# Designing a minibinder for a MarR family regulator

How does a small protein grip a surface where nonpolar side chains lie among acidic ones, and glycines offer little but backbone? This is the problem posed by a largely helical site on a DNA-binding MarR family transcriptional regulator from Actinomycetes. Every structure and binding outcome here is computed, and none is measured.

Target sequence: MPATFSHTPSTLYMVKQLELAIRAVLDDVLRPYGITAPQYTALTALAARDGLTSAQLARRSFVTPQTMHEQVITLERAGLVSRDKDATNRRILLIHLTPLGRERMRACAGVVSELEGLVEGVMSPEELTAFRDRLERAHQAVAPVARGTAAPTA

Starting binder, 88 residues: SETEAEVMAEFEEIGRLLKELQALVNESEAQGGGKDPALNRRIERAIRKLERKLRRRHRKASKKHMAHVRLLEAQFENLQKRYARTQQ

Predicted starting complex, target first:
Amino acid sequence: MPATFSHTPSTLYMVKQLELAIRAVLDDVLRPYGITAPQYTALTALAARDGLTSAQLARRSFVTPQTMHEQVITLERAGLVSRDKDATNRRILLIHLTPLGRERMRACAGVVSELEGLVEGVMSPEELTAFRDRLERAHQAVAPVARGTAAPTA
Amino acid sequence: SETEAEVMAEFEEIGRLLKELQALVNESEAQGGGKDPALNRRIERAIRKLERKLRRRHRKASKKHMAHVRLLEAQFENLQKRYARTQQ
């Protein structure tokens, strides 16, 4: 049995610590670009898939629908996103990344890449591959349970 | 004083040099370290260049950009530690 401190952090706590540290650094380096880490996450989600509802964006950004509503208003006032009615259901507003929003994401891509490099730079390429695999597998095990309908999909 | 564009260009160059250094350190580790004088010379040259550029950036950086400088310095420091381990 290995000798450890009686307060060795759990895996869940370690993941939380890493996420919070990454968020803090991201907030600091993004400040010159006028966006926060949660806003960057939302913009990243829109860059990956444009035309999301506020609820969809909230889920992808790990915030409540009310928080996302406030963020969308702020981002729209800054000209980084726009809202348009869905062509197939005009009661639904879809959020789009504007050309200015795309430019802003491109402008800060370098510093975000540097943060990625800091995390990756503590391990060899083989270790990084294994780390990513383990993260992906853990996420796939937990995410269905979090959705509350995660009985094994038939 | 420096323009914003000049500052951003230097950040991009330092980032490129860090990726280059990381690749060289990865190669050193894959070889078991310490055995390839040509590789060691390339790594040490890259380290000296990055040290000069980062020192300059730290001195000249406005408050606006200091977080970015610290991020690059942290990345560099980690790579130096990894390289030092290959030389033991």
């Amino acid at each position: 049995m290995p000798a450890t401190f009686s307060h060795t952090p759990s895996t869940l706590y370690m993941v939380k610590q890493l996420e919070l540290a990454i968020r803090a650094v991201l907030d600091d380096v993004l400040r010159p670009y006028g966006i926060t880490a949660p806003q960057y996450t939302a913009l990243t989600a829109l860059a990956a898939r444009d035309g999301l509802t506020s609820a969809q964006l909230a889920r992808r950004s790990f915030v409540t629908p009310q928080t996302m509503h406030e963020q969308v208003i702020t981002l729209e006032r800054a000209g980084l996103v726009s809202r348009d009615k869905d062509a197939t259901n005009r009661r639904i507003l879809l959020i789009h990344l504007t050309p200015l929003g795309r430019e802003r994401m491109r402008a800060c891509a370098g510093v975000v890449s540097e943060l990625e490099g800091l995390v990756e730079g503590v391990m060899s390429p083989e270790e990084l591959t294994a780390f990513r695999d383990r993260l992906e597998r853990a996420h796939q095990a937990v995410a269905p349970v979090a959705r509350g309908t995660a009985a094994p999909t038939a | 004083s420096e323009t914003e564009a000049e500052v951003m260009a230097e950040f991009e160059e330092i980032g490129r040099l860090l990726k280059e250094l990381q690749a060289l350190v990865n190669e050193s580790e894959a070889q078991g370290g310490g055995k390839d004088p040509a590789l060691n010379r390339r790594i040490e040259r890259a380290i000296r260049k990055l040290e000069r550029k980062l020192r300059r950036r730290h001195r000249k950086a406005s408050k606006k950009h200091m977080a970015h400088v610290r991020l690059l310095e942290a990345q560099f420091e980690n790579l130096q530690k990894r390289y030092a381990r290959t030389q033991q």

The binder works mainly through helix 3. Its L71 rests against the target's E114, L115 and L118, its Q75 hydrogen-bonds to E114, and its R82 bonds to the backbone of G121 and M123. This design is our first lead. Substitutions always refer to the binder.

## Design 1

Relative to the current lead, M8->Y, F11->H and K64->F make the predicted interaction weaker. Y8 leans on target Y33, which methionine only grazed. H11 remains marginal to target E114, and F64 meets target P32 as lysine did. These contacts do not explain the decline, and the lead stays.

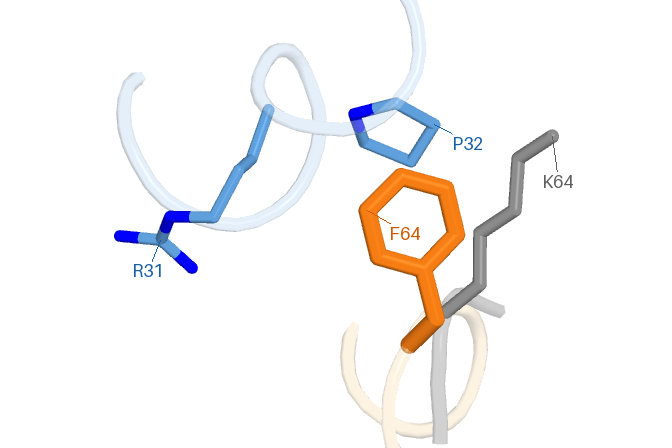
K64->F near target R31 and P32, with the old side chain gray, the new one orange and target residues blue. Throughout, dashed lines are the polar contacts of just the one model drawn; the text counts only contacts that most of the models share.

## Design 2

With H68->R and A74->Q, predicted affinity improves greatly. On helix 3, R68 keeps histidine's contact with target V111 and adds a salt bridge to E114. Q74 meets target L118 as alanine did, while binder Q75 loses its bond to the E114 backbone. Arginine plausibly suits a nonpolar patch beside an acid, although neither substitution is tested alone. Both pass into the new lead.

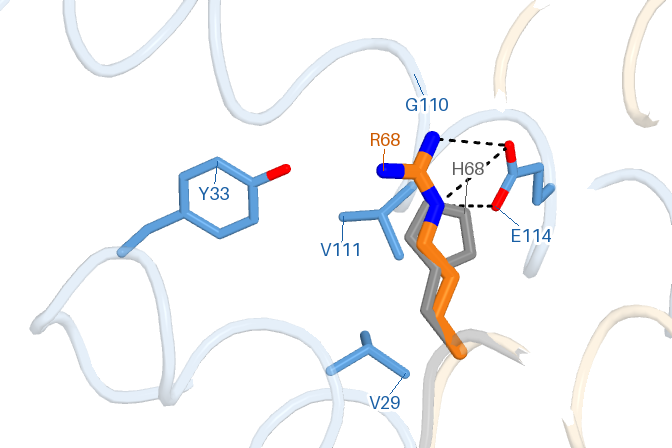
H68->R beside target V29, Y33, V111 and E114.

## Design 3

With L71->R and L72->M, the modelled association deteriorates sharply, and the binder cannot be placed reliably. Both leucines touched target E114, and L71 also met L115 and L118. A charge against those target leucines may be costly, but the methionine could contribute too. The lead keeps L71 and L72.

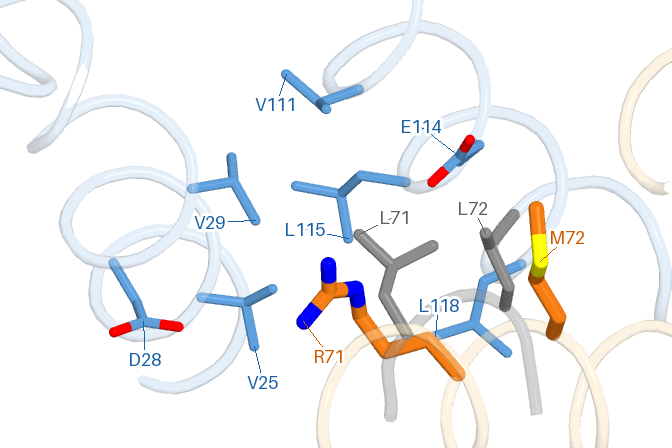
L71->R and L72->M near target E114, L115 and L118.

## Design 4

The design carrying E29->F and A67->L is predicted to fall far below the current lead, with no trustworthy binding arrangement. Binder E29, on helix 1, only skimmed target S124, whereas A67 on helix 3 sat against target D28. Leucine may be too bulky there, though the phenylalanine cannot be excluded. Neither is kept.

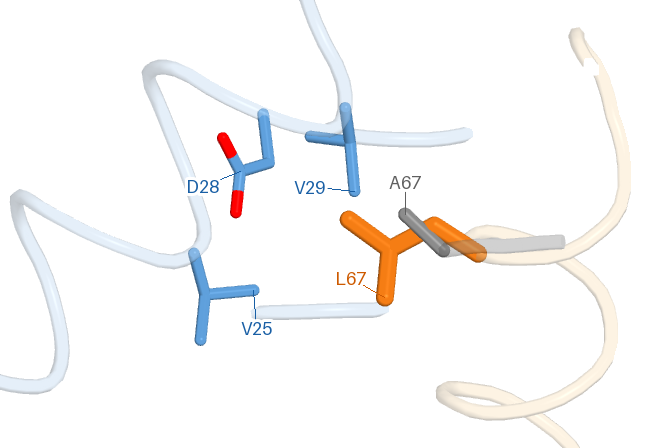
A67->L facing target V25, D28 and V29.

## Design 5

The binder bearing R68->K is expected to engage the target far less tightly than the current lead, and its placement becomes uncertain. Lysine preserves the positive charge, so charge alone appears insufficient. Arginine's longer reach and flat guanidinium group may be what lets it cover target V111 while pairing with E114. R68 stays.

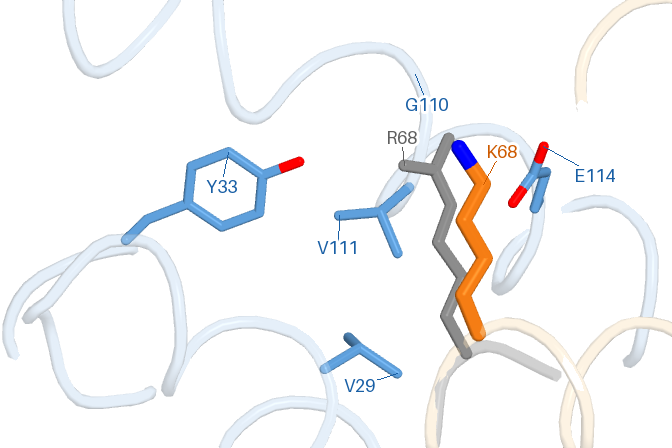
R68->K near target V111 and E114.

## Design 6

K19->Y, H65->E and L71->Y make the predicted interaction much weaker, leaving no dependable model of the complex. In the lead, K19 on helix 1 hydrogen-bonds to target S113, H65 brushes target P32, and L71 occupies the patch around L115. A lost bond, an added acid or an oversized ring could each be responsible. All three are dropped.

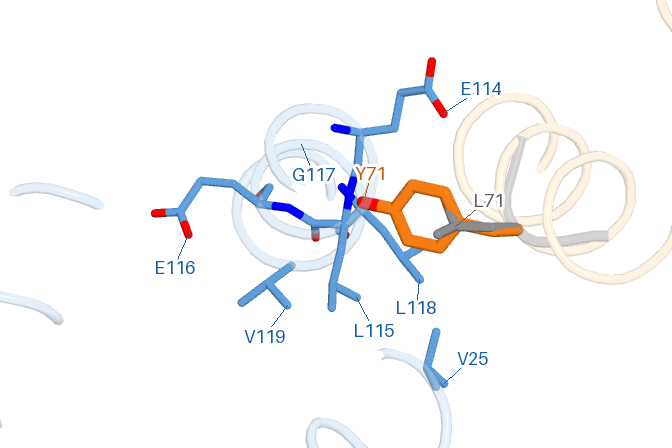
L71->Y, laid onto the earlier design's pose, near target E114, L115 and L118.

## Design 7

With Q22->R, predicted affinity improves over the current lead. This helix 1 glutamine only grazed target G117 and G121. Arginine lies against E120 and G121 and forms a salt bridge with E120, while binder Q75 regains its bond to the E114 backbone. The gain belongs to this single substitution, probably through pairing with a second target acid. The new lead carries R22.

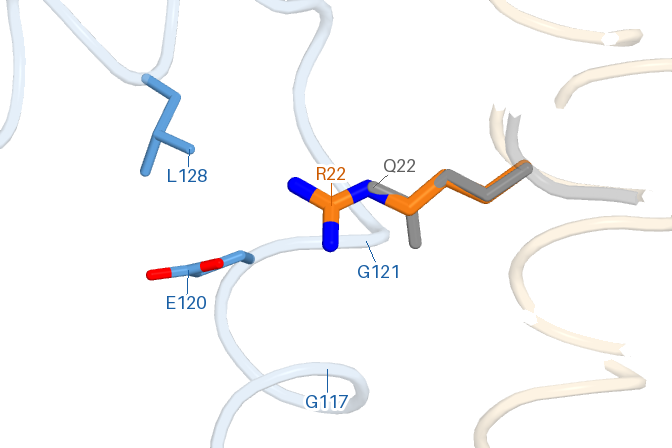
Q22->R near target G117, E120 and G121.

## Design 8

With R22->D, R68->A and L71->F, the computed association deteriorates severely, and no convincing complex emerges. The arginines that paired with target E120 and E114 are both gone, and an aromatic ring replaces the leucine beside target L115. Aspartate may also repel E120. We cannot apportion the damage, and the lead stands.

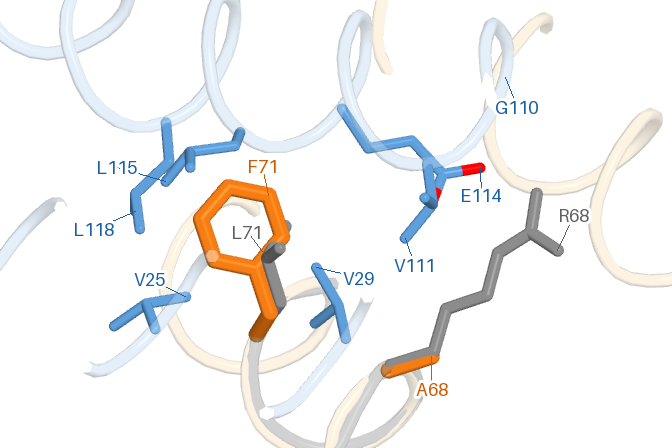
L71->F and R68->A, laid onto the earlier design's pose, near target V111, E114, L115 and L118.

## Design 9

The pair N26->K and R82->K underperforms the current lead by a wide predicted margin. On helix 1, K26 scarcely reaches target P125, where asparagine rested. K82 loses arginine's bonds to the target's G121 and M123 backbone and its contact with V122. Binder R22 also lets go of E120 and G121. Guanidinium can donate hydrogen bonds over a wider span than lysine's amine, which may matter at this loop. Neither lysine is kept.

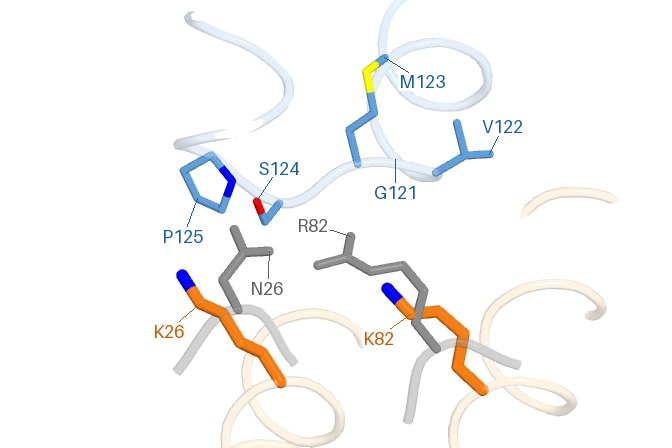
R82->K and N26->K along target residues G121 to P125.

## Design 10

The binder bearing R22->E, Q75->N and R82->I is predicted to engage the target much less tightly. E22 forfeits the salt bridge to target E120, and I82 cannot hydrogen-bond to the loop backbone. N75 bonds to the target backbone at E114 and L118 but leaves G117, and binder N78 loses V122. Removing both arginines probably outweighs the extra bond. The lead is unchanged.

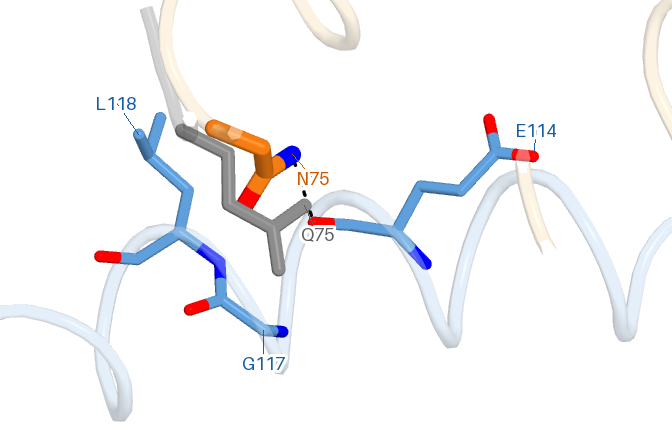
Q75->N beside target E114, G117 and L118.

## Design 11

N26->L, L71->I and Q75->E make the modelled interaction far weaker. L26 adds contact with target S124, and I71 adds V25 and V29. However, E75 retains only L118, losing G117 and the E114 backbone bond. Binder R22 also slips off G121, and N78 and R82 off V122. An acid near target E114 may be unfavorable, and touching more residues need not mean fitting better. None is adopted.

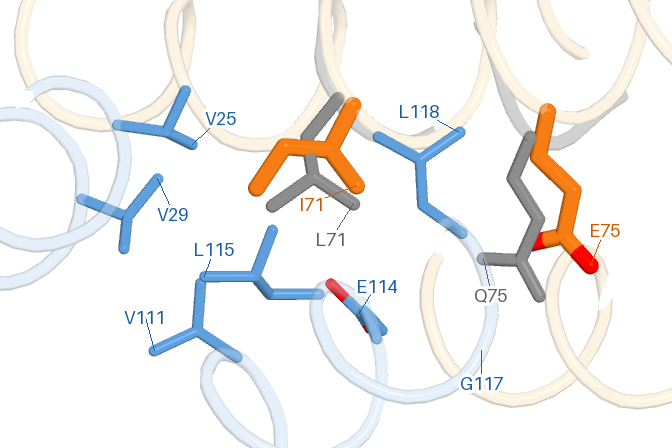
L71->I and Q75->E among target V25, V29, E114, L115 and L118.

## Design 12

With R68->N, predicted affinity diminishes greatly. The short, neutral side chain only grazes target V29 and V111 and loses the E114 salt bridge. Binder K19 and Q75 form new polar contacts with E114, apparently without compensating, and R22 loses G121. As with lysine, the result suggests a need for arginine's combination of reach, shape and charge. R68 remains.

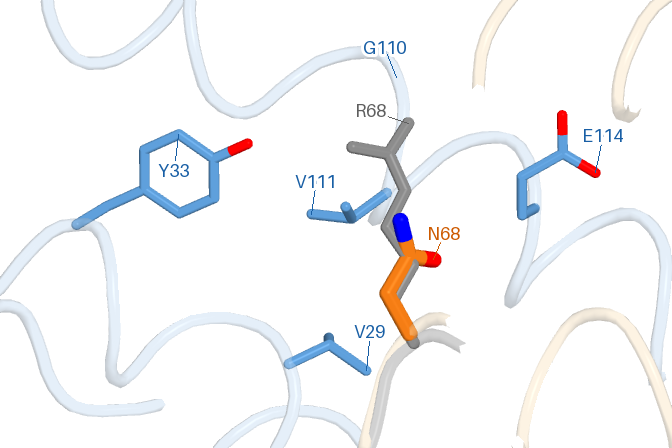
R68->N near target V29, V111 and E114.

## Design 13

With F76->L and R85->K, the predicted association holds about level. Neither helix 3 position makes a lasting target contact before or after, which probably explains the tolerance. The lead is retained.

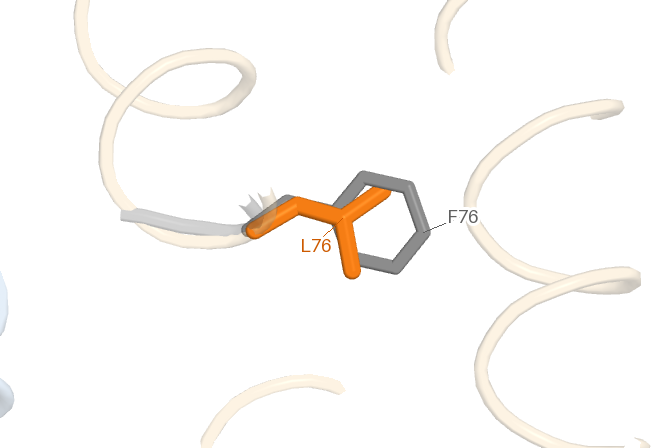
F76->L, with no target residue close enough to be drawn.

## Design 14

The set S28->D, A46->L and Q75->L outperforms the current lead in predicted binding. Binder positions 28 on helix 1 and 46 on helix 2 stay clear of the target. L75 gives up glutamine's bond to the E114 backbone but still lies against target G117 and L118. Nonpolar contact may suit that surface better, although the other substitutions could help indirectly, through the fold. All three enter the new lead.

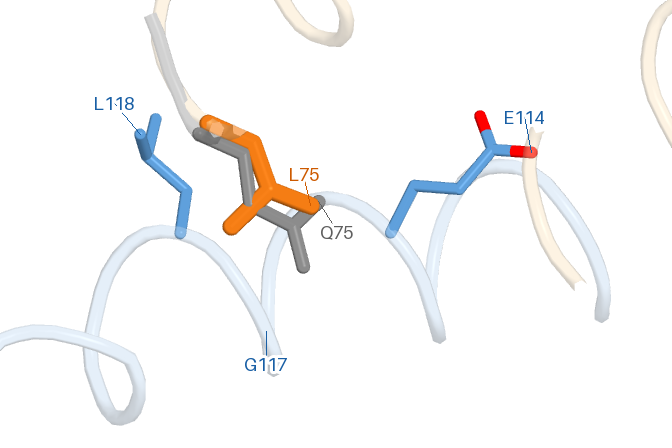
Q75->L beside target E114, G117 and L118.

## Design 15

The binder bearing K64->Y and Q74->E is expected to engage the target about as tightly as the current lead. Y64 rests on target P32 and hydrogen-bonds to its backbone, where lysine made only glancing contact. E74 meets target L118 as glutamine did. The added bond brings no clear net gain, so neither is carried forward.

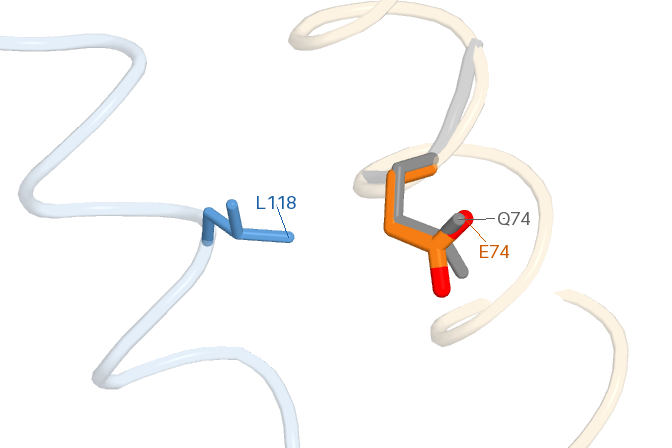
Q74->E next to target L118.

## What the target wants

The best overall is design 14, carrying Q22->R, S28->D, A46->L, H68->R, A74->Q and Q75->L. Its interface is modelled with confidence, and its predicted binding is far stronger than that of the start.

Final sequence: SETEAEVMAEFEEIGRLLKELRALVNEDEAQGGGKDPALNRRIERLIRKLERKLRRRHRKASKKHMARVRLLEQLFENLQKRYARTQQ

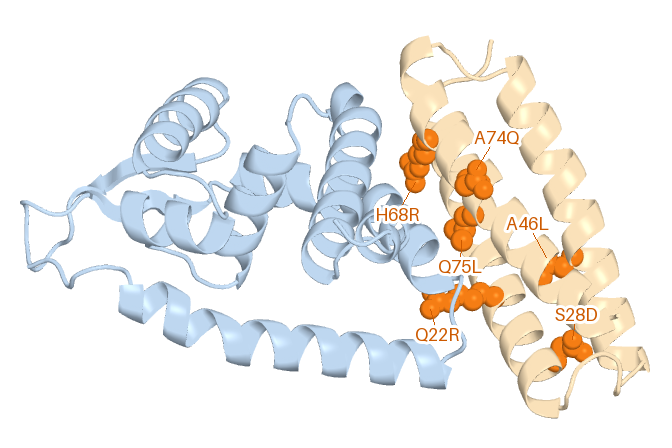
The final complex, with the target pale blue, the binder pale orange and side chains that differ from the start as orange spheres.

The predictions favor a nonpolar center flanked by arginines. Binder L71 and L75 cover the target's L115, G117 and L118, while R68 pairs with E114, R22 pairs with E120, and R82 bonds to the G121 and M123 backbone. The evidence is cleanest for R22 and R68, where single substitutions isolate the effect. Binder K19, N26, A67, L72, Q74 and N78 supply supporting contacts.

The predictions argue against replacing these arginines, even with lysine at 68 or 82. More tentatively, since the changes came in groups, they disfavor acids at 22 or 75, bulk at 67, and charged, aromatic or beta-branched residues at 71. Binder positions 64, 74, 76 and 85 appear more forgiving.